How does a small protein hold on to a surface made mostly of nonpolar side chains and strand backbone, with a few charges mixed in? It has to cover the greasy parts while giving the polar groups suitable partners. That is the problem posed by this site on a universal stress protein from Microbacteriaceae.

The target sequence: MDQTTSTRTASVPAPVSTSPSRHVETYPLGDPRLLGIEPGSIVVGHDGSPGADAALEVALGLADDLGVPIAVIRTWSIFDAPNPAGFTFGYASSFPELATAVQKALGEDTAAATARHPDLRPQLREVRDVPEEALPRLSAGARMLVMGSRGLGSVRSALLGSVSASCVHRATCPVLIVPLHRS

The starting minibinder, 66 residues long: MSEKKPAAVLVVRGKDGRLRAYRIPMEDGALRPISELLREADNGILPDAEPIDEPDEVVEKEEVRD

Folding the sequences together gives this model.
């Protein structure tokens, strides 16, 4: 039966926290255990560059061939990242809103590649950290780490960007560097 | 004048603690060679490759000299 009692004042969507007091442990800075990445996954970084797209396609193909899970990681930071949603903050007012925007952009940026691999369920994760720290840490327990040789704005004559160099030096799993150029 | 084909580079740390890099040309459908190298690395049976000491050596150095 209806509870028409007036939902008219429900114009205020209080997402309500009915049981507010429990402090929920949160691990905001890239803790792999909280990201829920399946052990043994291929981990691929995706910063939205064409090199990241090339790396993602190879990673998806490898995940299919090897029969292992895949996780696609986008890192972000208020101070280093371009405004991913095209809006202007005078102040950063909510990290959850920024994280949501990054997660959405990651999904949009990877959707076409994911559709070409319908048997996979890529684990899309945003991480608030710099990639030179997050990706090597995520290599723990991973099947391999996949990335492009350069990110956005890289000089063409420099084949290995700073993120790739950090991962090669520090990762604890195999690292695959995928070239942007295809013959 | 040498024609350098684009290649993926698989980097693995060998039992001696040193990095080894394996260049896999992308033109020929590189997935199977990469999968085979990964399985060999899991078993500690890496094909011969020159160890590298610097991350920059992962990519081919192109010293363009006149």
């Amino acid at each position: 039966m209806d509870q028409t009692t007036s939902t008219r004042t429900a114009s205020v969507p209080a997402p309500v926290s009915t049981s507010p007091s429990r402090h929920v442990e949160t691990y905001p800075l890239g803790d792999p255990r909280l990201l829920g990445i399946e052990p043994g996954s291929i981990v691929v970084g995706h910063d939205g560059s064409p090199g990241a797209d090339a790396a993602l396609e190879v990673a998806l193909g490898l995940a299919d061939d090897l029969g292992v899970p895949i996780a696609v990681i986008r890192t972000w930071s208020i101070f280093d990242a371009p405004n991913p949603a095209g809006f202007t903050f005078g102040y950063a007012s909510s990290f959850p809103e920024l994280a949501t925007a990054v997660q959405k952009a990651l999904g949009e940026d990877t959707a076409a590649a994911t559709a070409r691999h319908p048997d996979l369920r890529p684990q899309l994760r945003e991480v608030r950290d710099v990639p030179e720290e997050a990706l090597p840490r995520l290599s723990a327990g991973a099947r391999m780490l996949v990335m492009g040789s350069r990110g956005l704005g890289s000089v063409r004559s420099a084949l290995l960007g700073s993120v790739s160099a950090s991962c090669v030096h520090r990762a604890t799993c195999p690292v695959l560097i995928v070239p942007l150029h295809r013959s | 004048m040498s024609e350098k084909k684009p290649a993926a580079v698989l980097v693995v740390r060998g039992k001696d603690g040193r990095l080894r890099a394996y260049r896999i040309p992308m033109e020929d459908g590189a997935l199977r060679p990469i999968s085979e190298l990964l399985r060999e690395a899991d078993n500690g049976i890496l094909p011969d490759a020159e160890p590298i000491d610097e991350p920059d050596e992962v990519v081919e150095k192109e010293e363009v000299r006149d």

The binder's first strand pairs with the target's strand at Val175 and Ile177. Its first helix lies against target Leu62, Met144 and Leu176, and its second reaches target Leu159 and Leu160. Every structure and effect described here comes from computation, not experiment. Each design is compared with the template, the best sequence up to that point.

## Positions 31 and 59

Following L31H+V59A, how does binding compare with the template's? It is predicted to be comparable, so the template stands. In the first helix, His31 keeps leucine's contacts with target Gly61 and Leu62 and adds Asp65. In the second, Ala59 gives up valine's packing on target Leu159 and Leu160. The changes may be minor, or may offset each other.

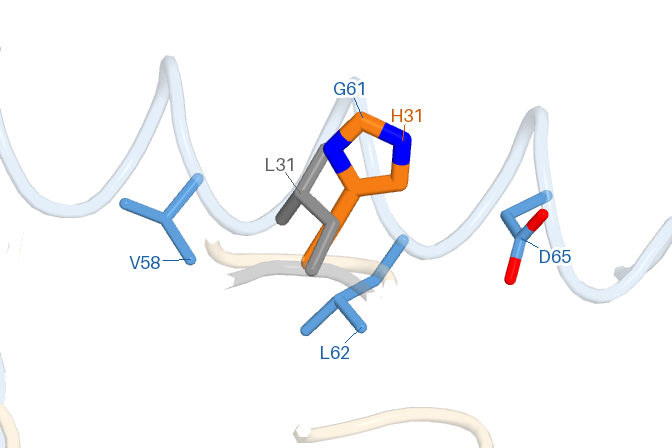
L31H near target Gly61, Leu62 and Asp65, with the old side chain gray, the new one orange and target residues blue. Throughout, dashed lines are the polar contacts of just the one model drawn; the text counts only contacts that most of the models share.

## Positions 27 and 38

Would you keep E27Y+L38S or drop it? Drop it; predicted binding suffers. Binder loop position 27 has no steady target contact with either residue. Leu38, in the first helix, packs against target Arg143, Met144 and Pro174, whereas serine only grazes Arg143. Lost nonpolar cover is the likelier cause, though neither substitution is tested alone.

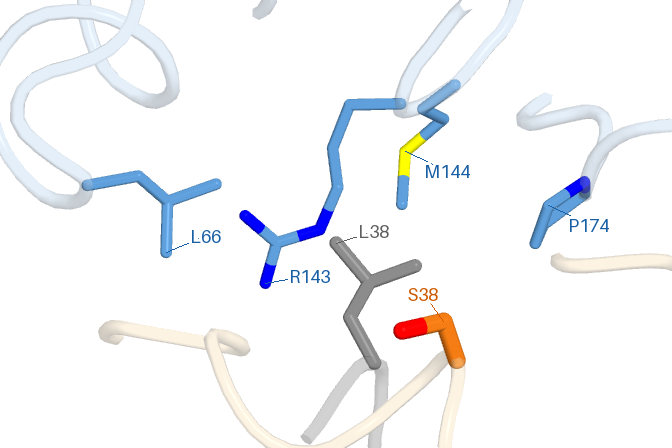
L38S with target Arg143, Met144 and Pro174.

## Asparagine at 31

Is L31N a neutral change? Yes, the prediction is neutral. Asparagine rests on target Gly61 and Leu62 just as leucine does, which suggests that this spot does not need a hydrophobic side chain.

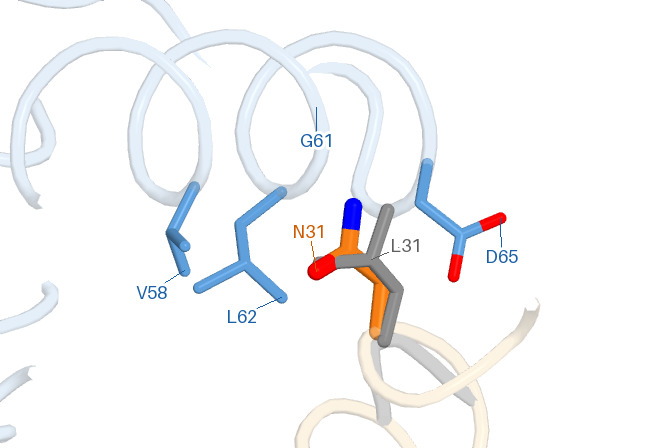
L31N beside target Gly61 and Leu62.

## Alanine at 11

Is V11A predicted to improve on the template? No, the two are roughly equal. On the binder's first strand, alanine still touches target Val168 and keeps the backbone hydrogen bond to Val175, a bond that needs no particular side chain. Binder Arg13 also gains a hydrogen bond to the backbone of target Val168.

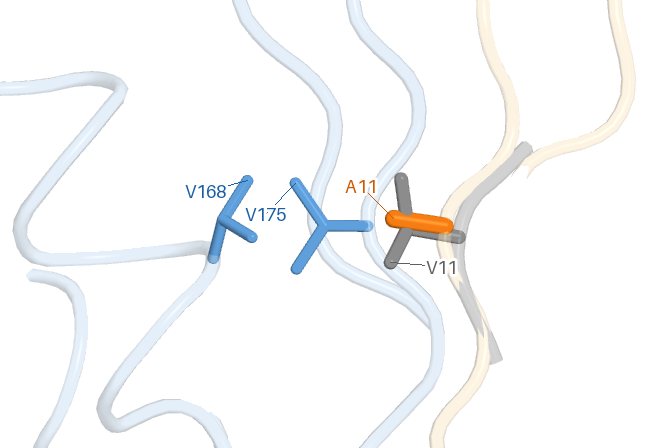
V11A with target Val168 and Val175.

## Positions 59 and 62

How does the binder compare after V59A+E62M? It is predicted to bind better, and becomes the new template. Both sites lie in the second helix. Ala59 here retains valine's contacts with target Leu159 and Leu160. Where Glu62 had no steady partner, Met62 packs on target Ser149, Ile177 and Pro179, although binder Pro6 loses target His181. A flexible, nonpolar methionine suits this largely greasy patch and plausibly drives the gain, but it is never tested by itself.

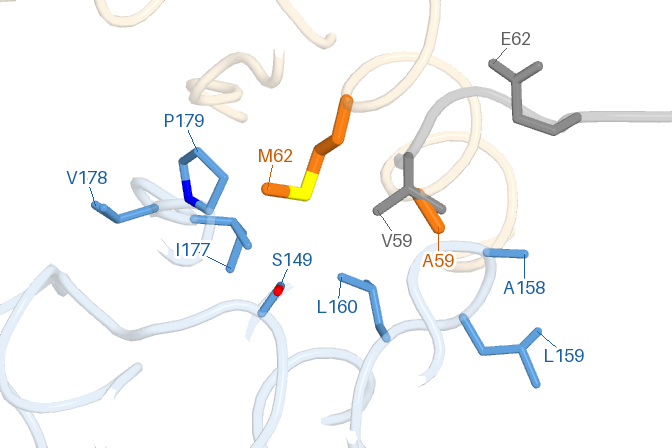
V59A+E62M among target Ser149, Leu159, Leu160, Ile177 and Pro179.

## Phenylalanine at 8

Should A8F stay or go? Either way; computed binding doesn't shift, and the template keeps alanine. On the first strand, Ala8 only brushes target residues 176 to 179, while phenylalanine packs on target Val58, Val178 and Pro179. These contacts don't explain why nothing is gained.

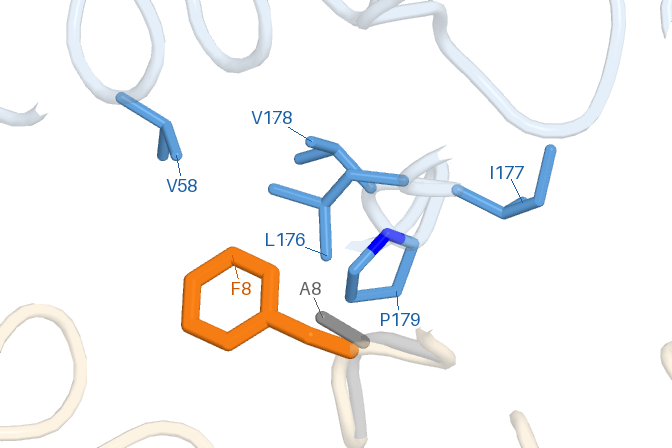
A8F with target Val58, Val178 and Pro179.

## Positions 12 and 34

Is V12A+I34F neutral for binding? No, it is predicted to be detrimental. On the strand, Ala12 settles against target Pro174, which valine hardly reached. In the first helix, Phe34 keeps isoleucine's contacts with target Leu62 and Leu176 and adds Met144. However, binder Leu31 loses target Gly61, and binder Leu38 loses Pro174. The bulky ring may unseat the helix, though V12A could also be responsible.

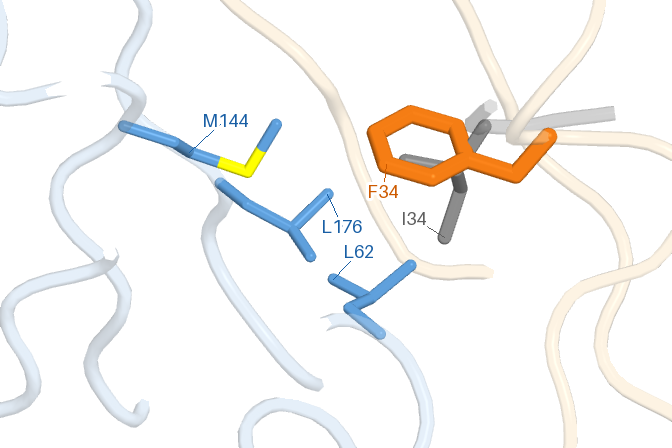
I34F against target Leu62, Met144 and Leu176.

## Serine at 8

Does A8S count as an improvement? No, it is predicted to be about level. Like alanine, serine only skims target residues 176 to 179. Small, polar and aromatic side chains all seem acceptable here.

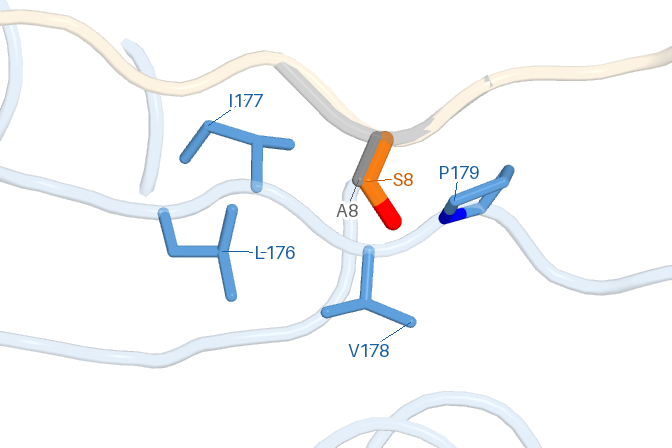
A8S alongside target Leu176, Ile177, Val178 and Pro179.

## Positions 19 and 31

Where does L19A+L31P leave binding relative to the template? Comparable, by prediction. Ala19, on the second strand, loses leucine's contact with target Val168, and Pro31 trades target Gly61 and Leu62 for Val58. Binder Ile34 slips off target Leu176, and binder Ser35 loses its hydrogen bond to Asp65. New contacts from binder Val12 to target Pro174, and binder Arg13 to the Val168 backbone, may compensate.

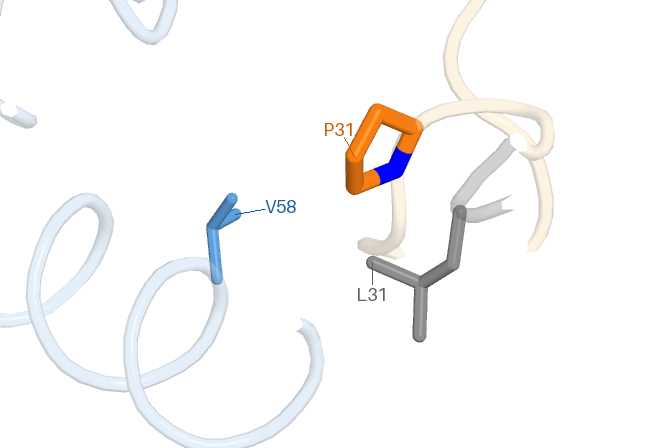
L31P near target Val58, with the old binder laid onto the new pose.

## Isoleucine at 11

Is V11I worth keeping? It hardly matters; expected binding is unchanged. The larger side chain adds packing on target Val175 while preserving the Val168 contact and the strand pairing. Binder Arg13, meanwhile, loses its hydrogen bond to the backbone of target His169.

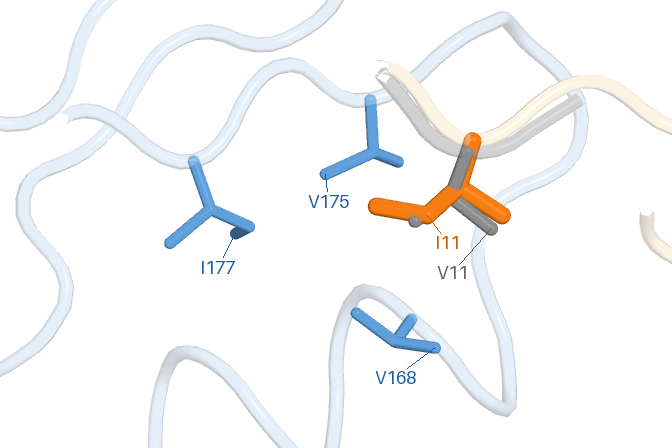
V11I with target Val168, Val175 and Ile177.

## Methionine at 59

Is A59M a neutral substitution? Yes, according to the prediction. Methionine reaches beyond target Leu159 and Leu160 to Ser149 and Ala158, while binder Ser35 loses its hydrogen bond to target Asp65. Covering more of these loops brings no evident net benefit, so Ala59 stays.

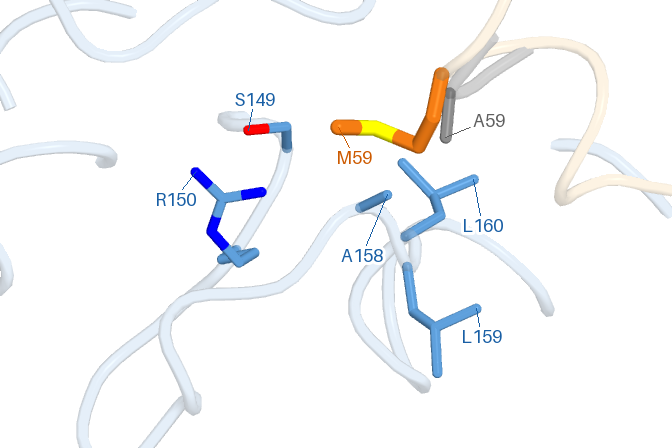
A59M with target Ser149, Ala158, Leu159 and Leu160.

## Phenylalanine at 30

Is A30F predicted to be a step forward? Yes, and it joins the template. Ala30, in the first helix, has no steady target contact, but phenylalanine reaches Val58 on a target helix. As the only substitution, it earns the credit, probably because the ring buries nonpolar surface that alanine cannot reach.

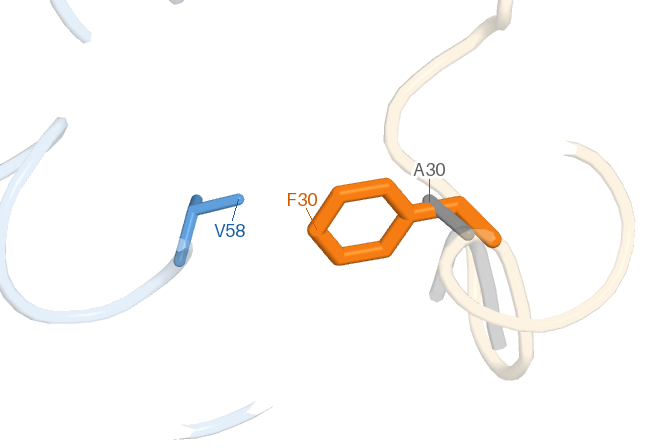
A30F next to target Val58.

## Positions 9 and 38

How does the binder fare with V9S+L38D? It is predicted to bind far worse than the template. Ser9 preserves valine's backbone hydrogen bond to target Ile177. Asp38 forms a salt bridge with target Arg143 but abandons leucine's packing there and on Met144 and Pro174. Binder Phe30, Leu31 and Ile34 also lose target Val58, Gly61 and Leu176, respectively.

A charge is costly to place against nonpolar surface, and the salt bridge probably cannot repay that cost. Serine, a poorer strand former than valine, may add to the damage.

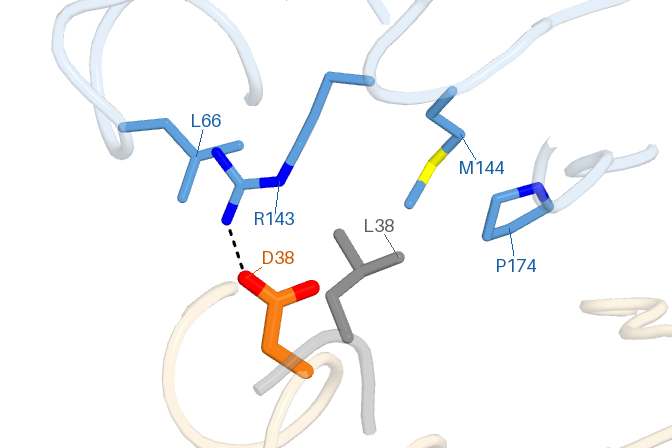
L38D with target Arg143, Met144 and Pro174.

## Lysine at 13

Would you keep R13K? You could go either way; predicted binding holds steady. Arg13, on the first strand, hydrogen bonds to the backbone of target His169, while lysine finds no lasting partner. That bond appears dispensable.

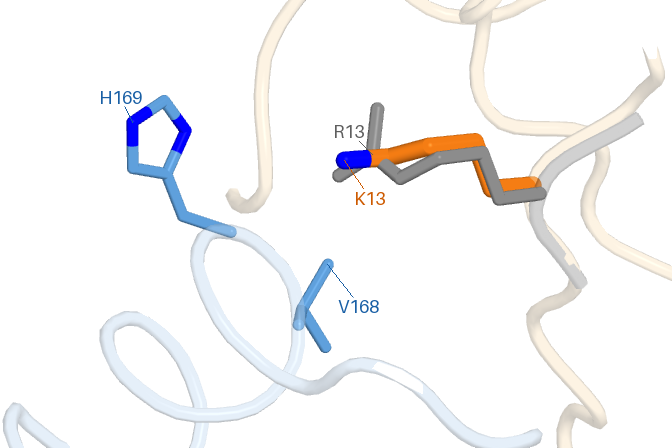
R13K near target Val168 and His169.

## Leucine at 11

Is V11L neutral as far as binding goes? Yes, it is modelled as neutral. Like isoleucine, leucine keeps the strand pairing and packs on target Val168 and Val175, and binder Arg13 again loses target His169. From alanine to leucine, size matters little here.

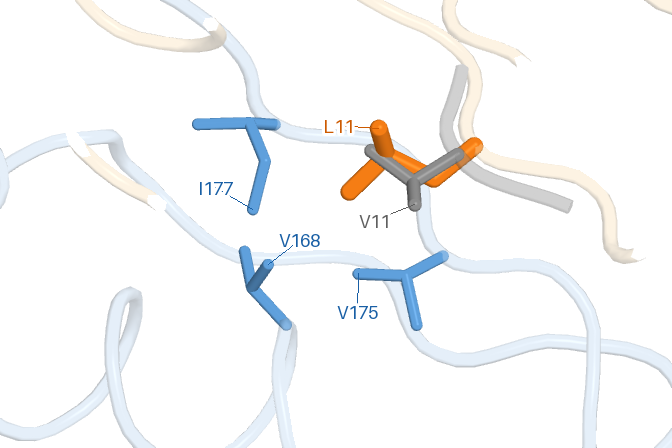
V11L with target Val168, Val175 and Ile177.

## Positions 10 and 56

Is L10F+D56Q expected to improve on the template? Yes, and both substitutions are carried forward. On the first strand, Phe10 exchanges leucine's contact with target Leu176 for Met144 and Pro174, the patch that binder Leu38 also covers. In the second helix, Asp56 touched only target Leu159. Gln56 adds packing on Leu160 and a hydrogen bond to its backbone, as a longer, uncharged amide is well suited to do. Either substitution, or both, could explain the gain.

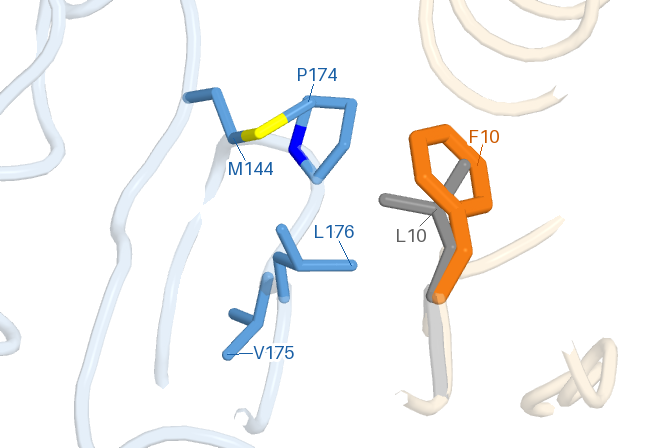
L10F among target Met144, Pro174 and Leu176.

## Positions 18 and 35

Following R18Q+S35I, how does binding compare? It is predicted to be much the same, so the template stands. Position 18, on the second strand, has no steady target contact before or after. In the first helix, Ser35 by now only grazes target Leu62 and Leu66, whereas isoleucine packs on both and on Asp65. Nonpolar bulk beside that charged residue may be a mixed blessing.

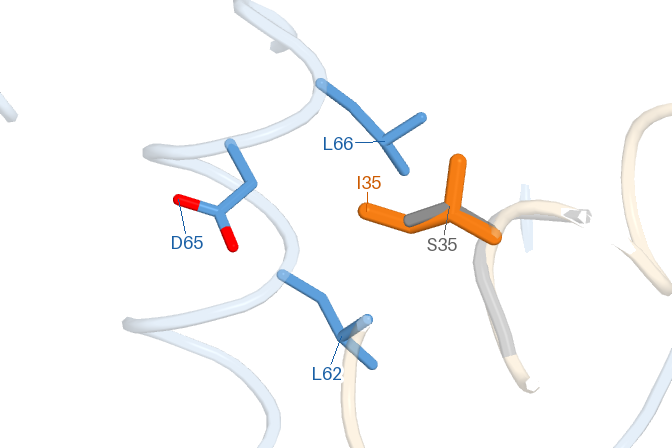
S35I with target Leu62, Asp65 and Leu66.

## Positions 31 and 35

Would you keep L31N+S35I or drop it? Either way; the prediction doesn't move, and neither does the template. Where leucine simply packed, Asn31 hydrogen bonds to target Asp65 and the Gly61 backbone while still touching Leu62. Ile35 packs on target Leu66, which serine only brushed. The new hydrogen bonds may merely replace ones made with water.

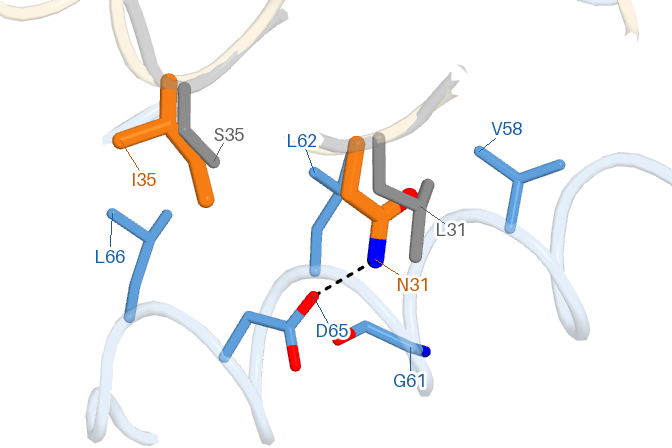
L31N+S35I with target Gly61, Leu62, Asp65 and Leu66.

## What the target wants

The best design carries L10F+A30F+D56Q+V59A+E62M. It is predicted to bind far better than the starting binder, with a confidently modelled interface.

Its sequence: MSEKKPAAVFVVRGKDGRLRAYRIPMEDGFLRPISELLREADNGILPDAEPIDEPQEVAEKMEVRD

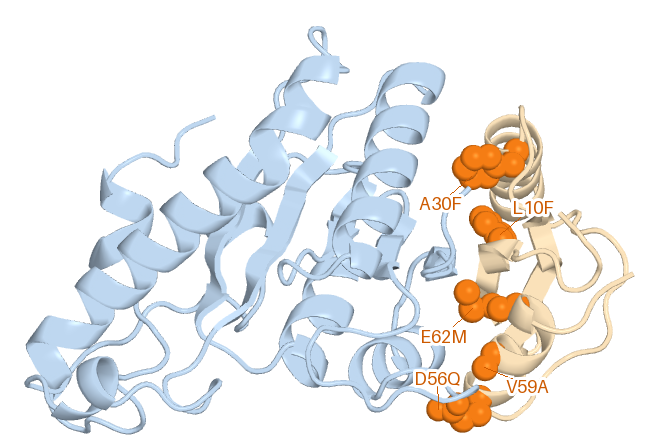
The whole final complex, with the target pale blue, the binder pale orange and side chains that differ from the start as orange spheres.

The predictions favor a paired strand flanked by nonpolar packing. Binder positions 9 and 11 supply backbone hydrogen bonds to target Ile177 and Val175. In the first helix, Phe30 covers target Val58, Ile34 sits on Leu62 and Leu176, and Leu38 covers Met144 and Pro174, with binder Asp42 pairing with target Arg143.

They also favor, with credit shared within each pair of substitutions, an aromatic ring at binder position 10 together with glutamine at 56 by target Leu160, and alanine at 59 together with methionine at 62 over target Ile177 and Pro179.

Binder positions 8, 11, 13, 31, 35 and 59 tolerate the alternatives tried, and extra contacts there bring no predicted gain. What to avoid is inferred from paired substitutions: an aromatic ring at 34 alongside a trimmed Val12, and above all a small polar or charged residue in place of Leu38, even one that makes a salt bridge.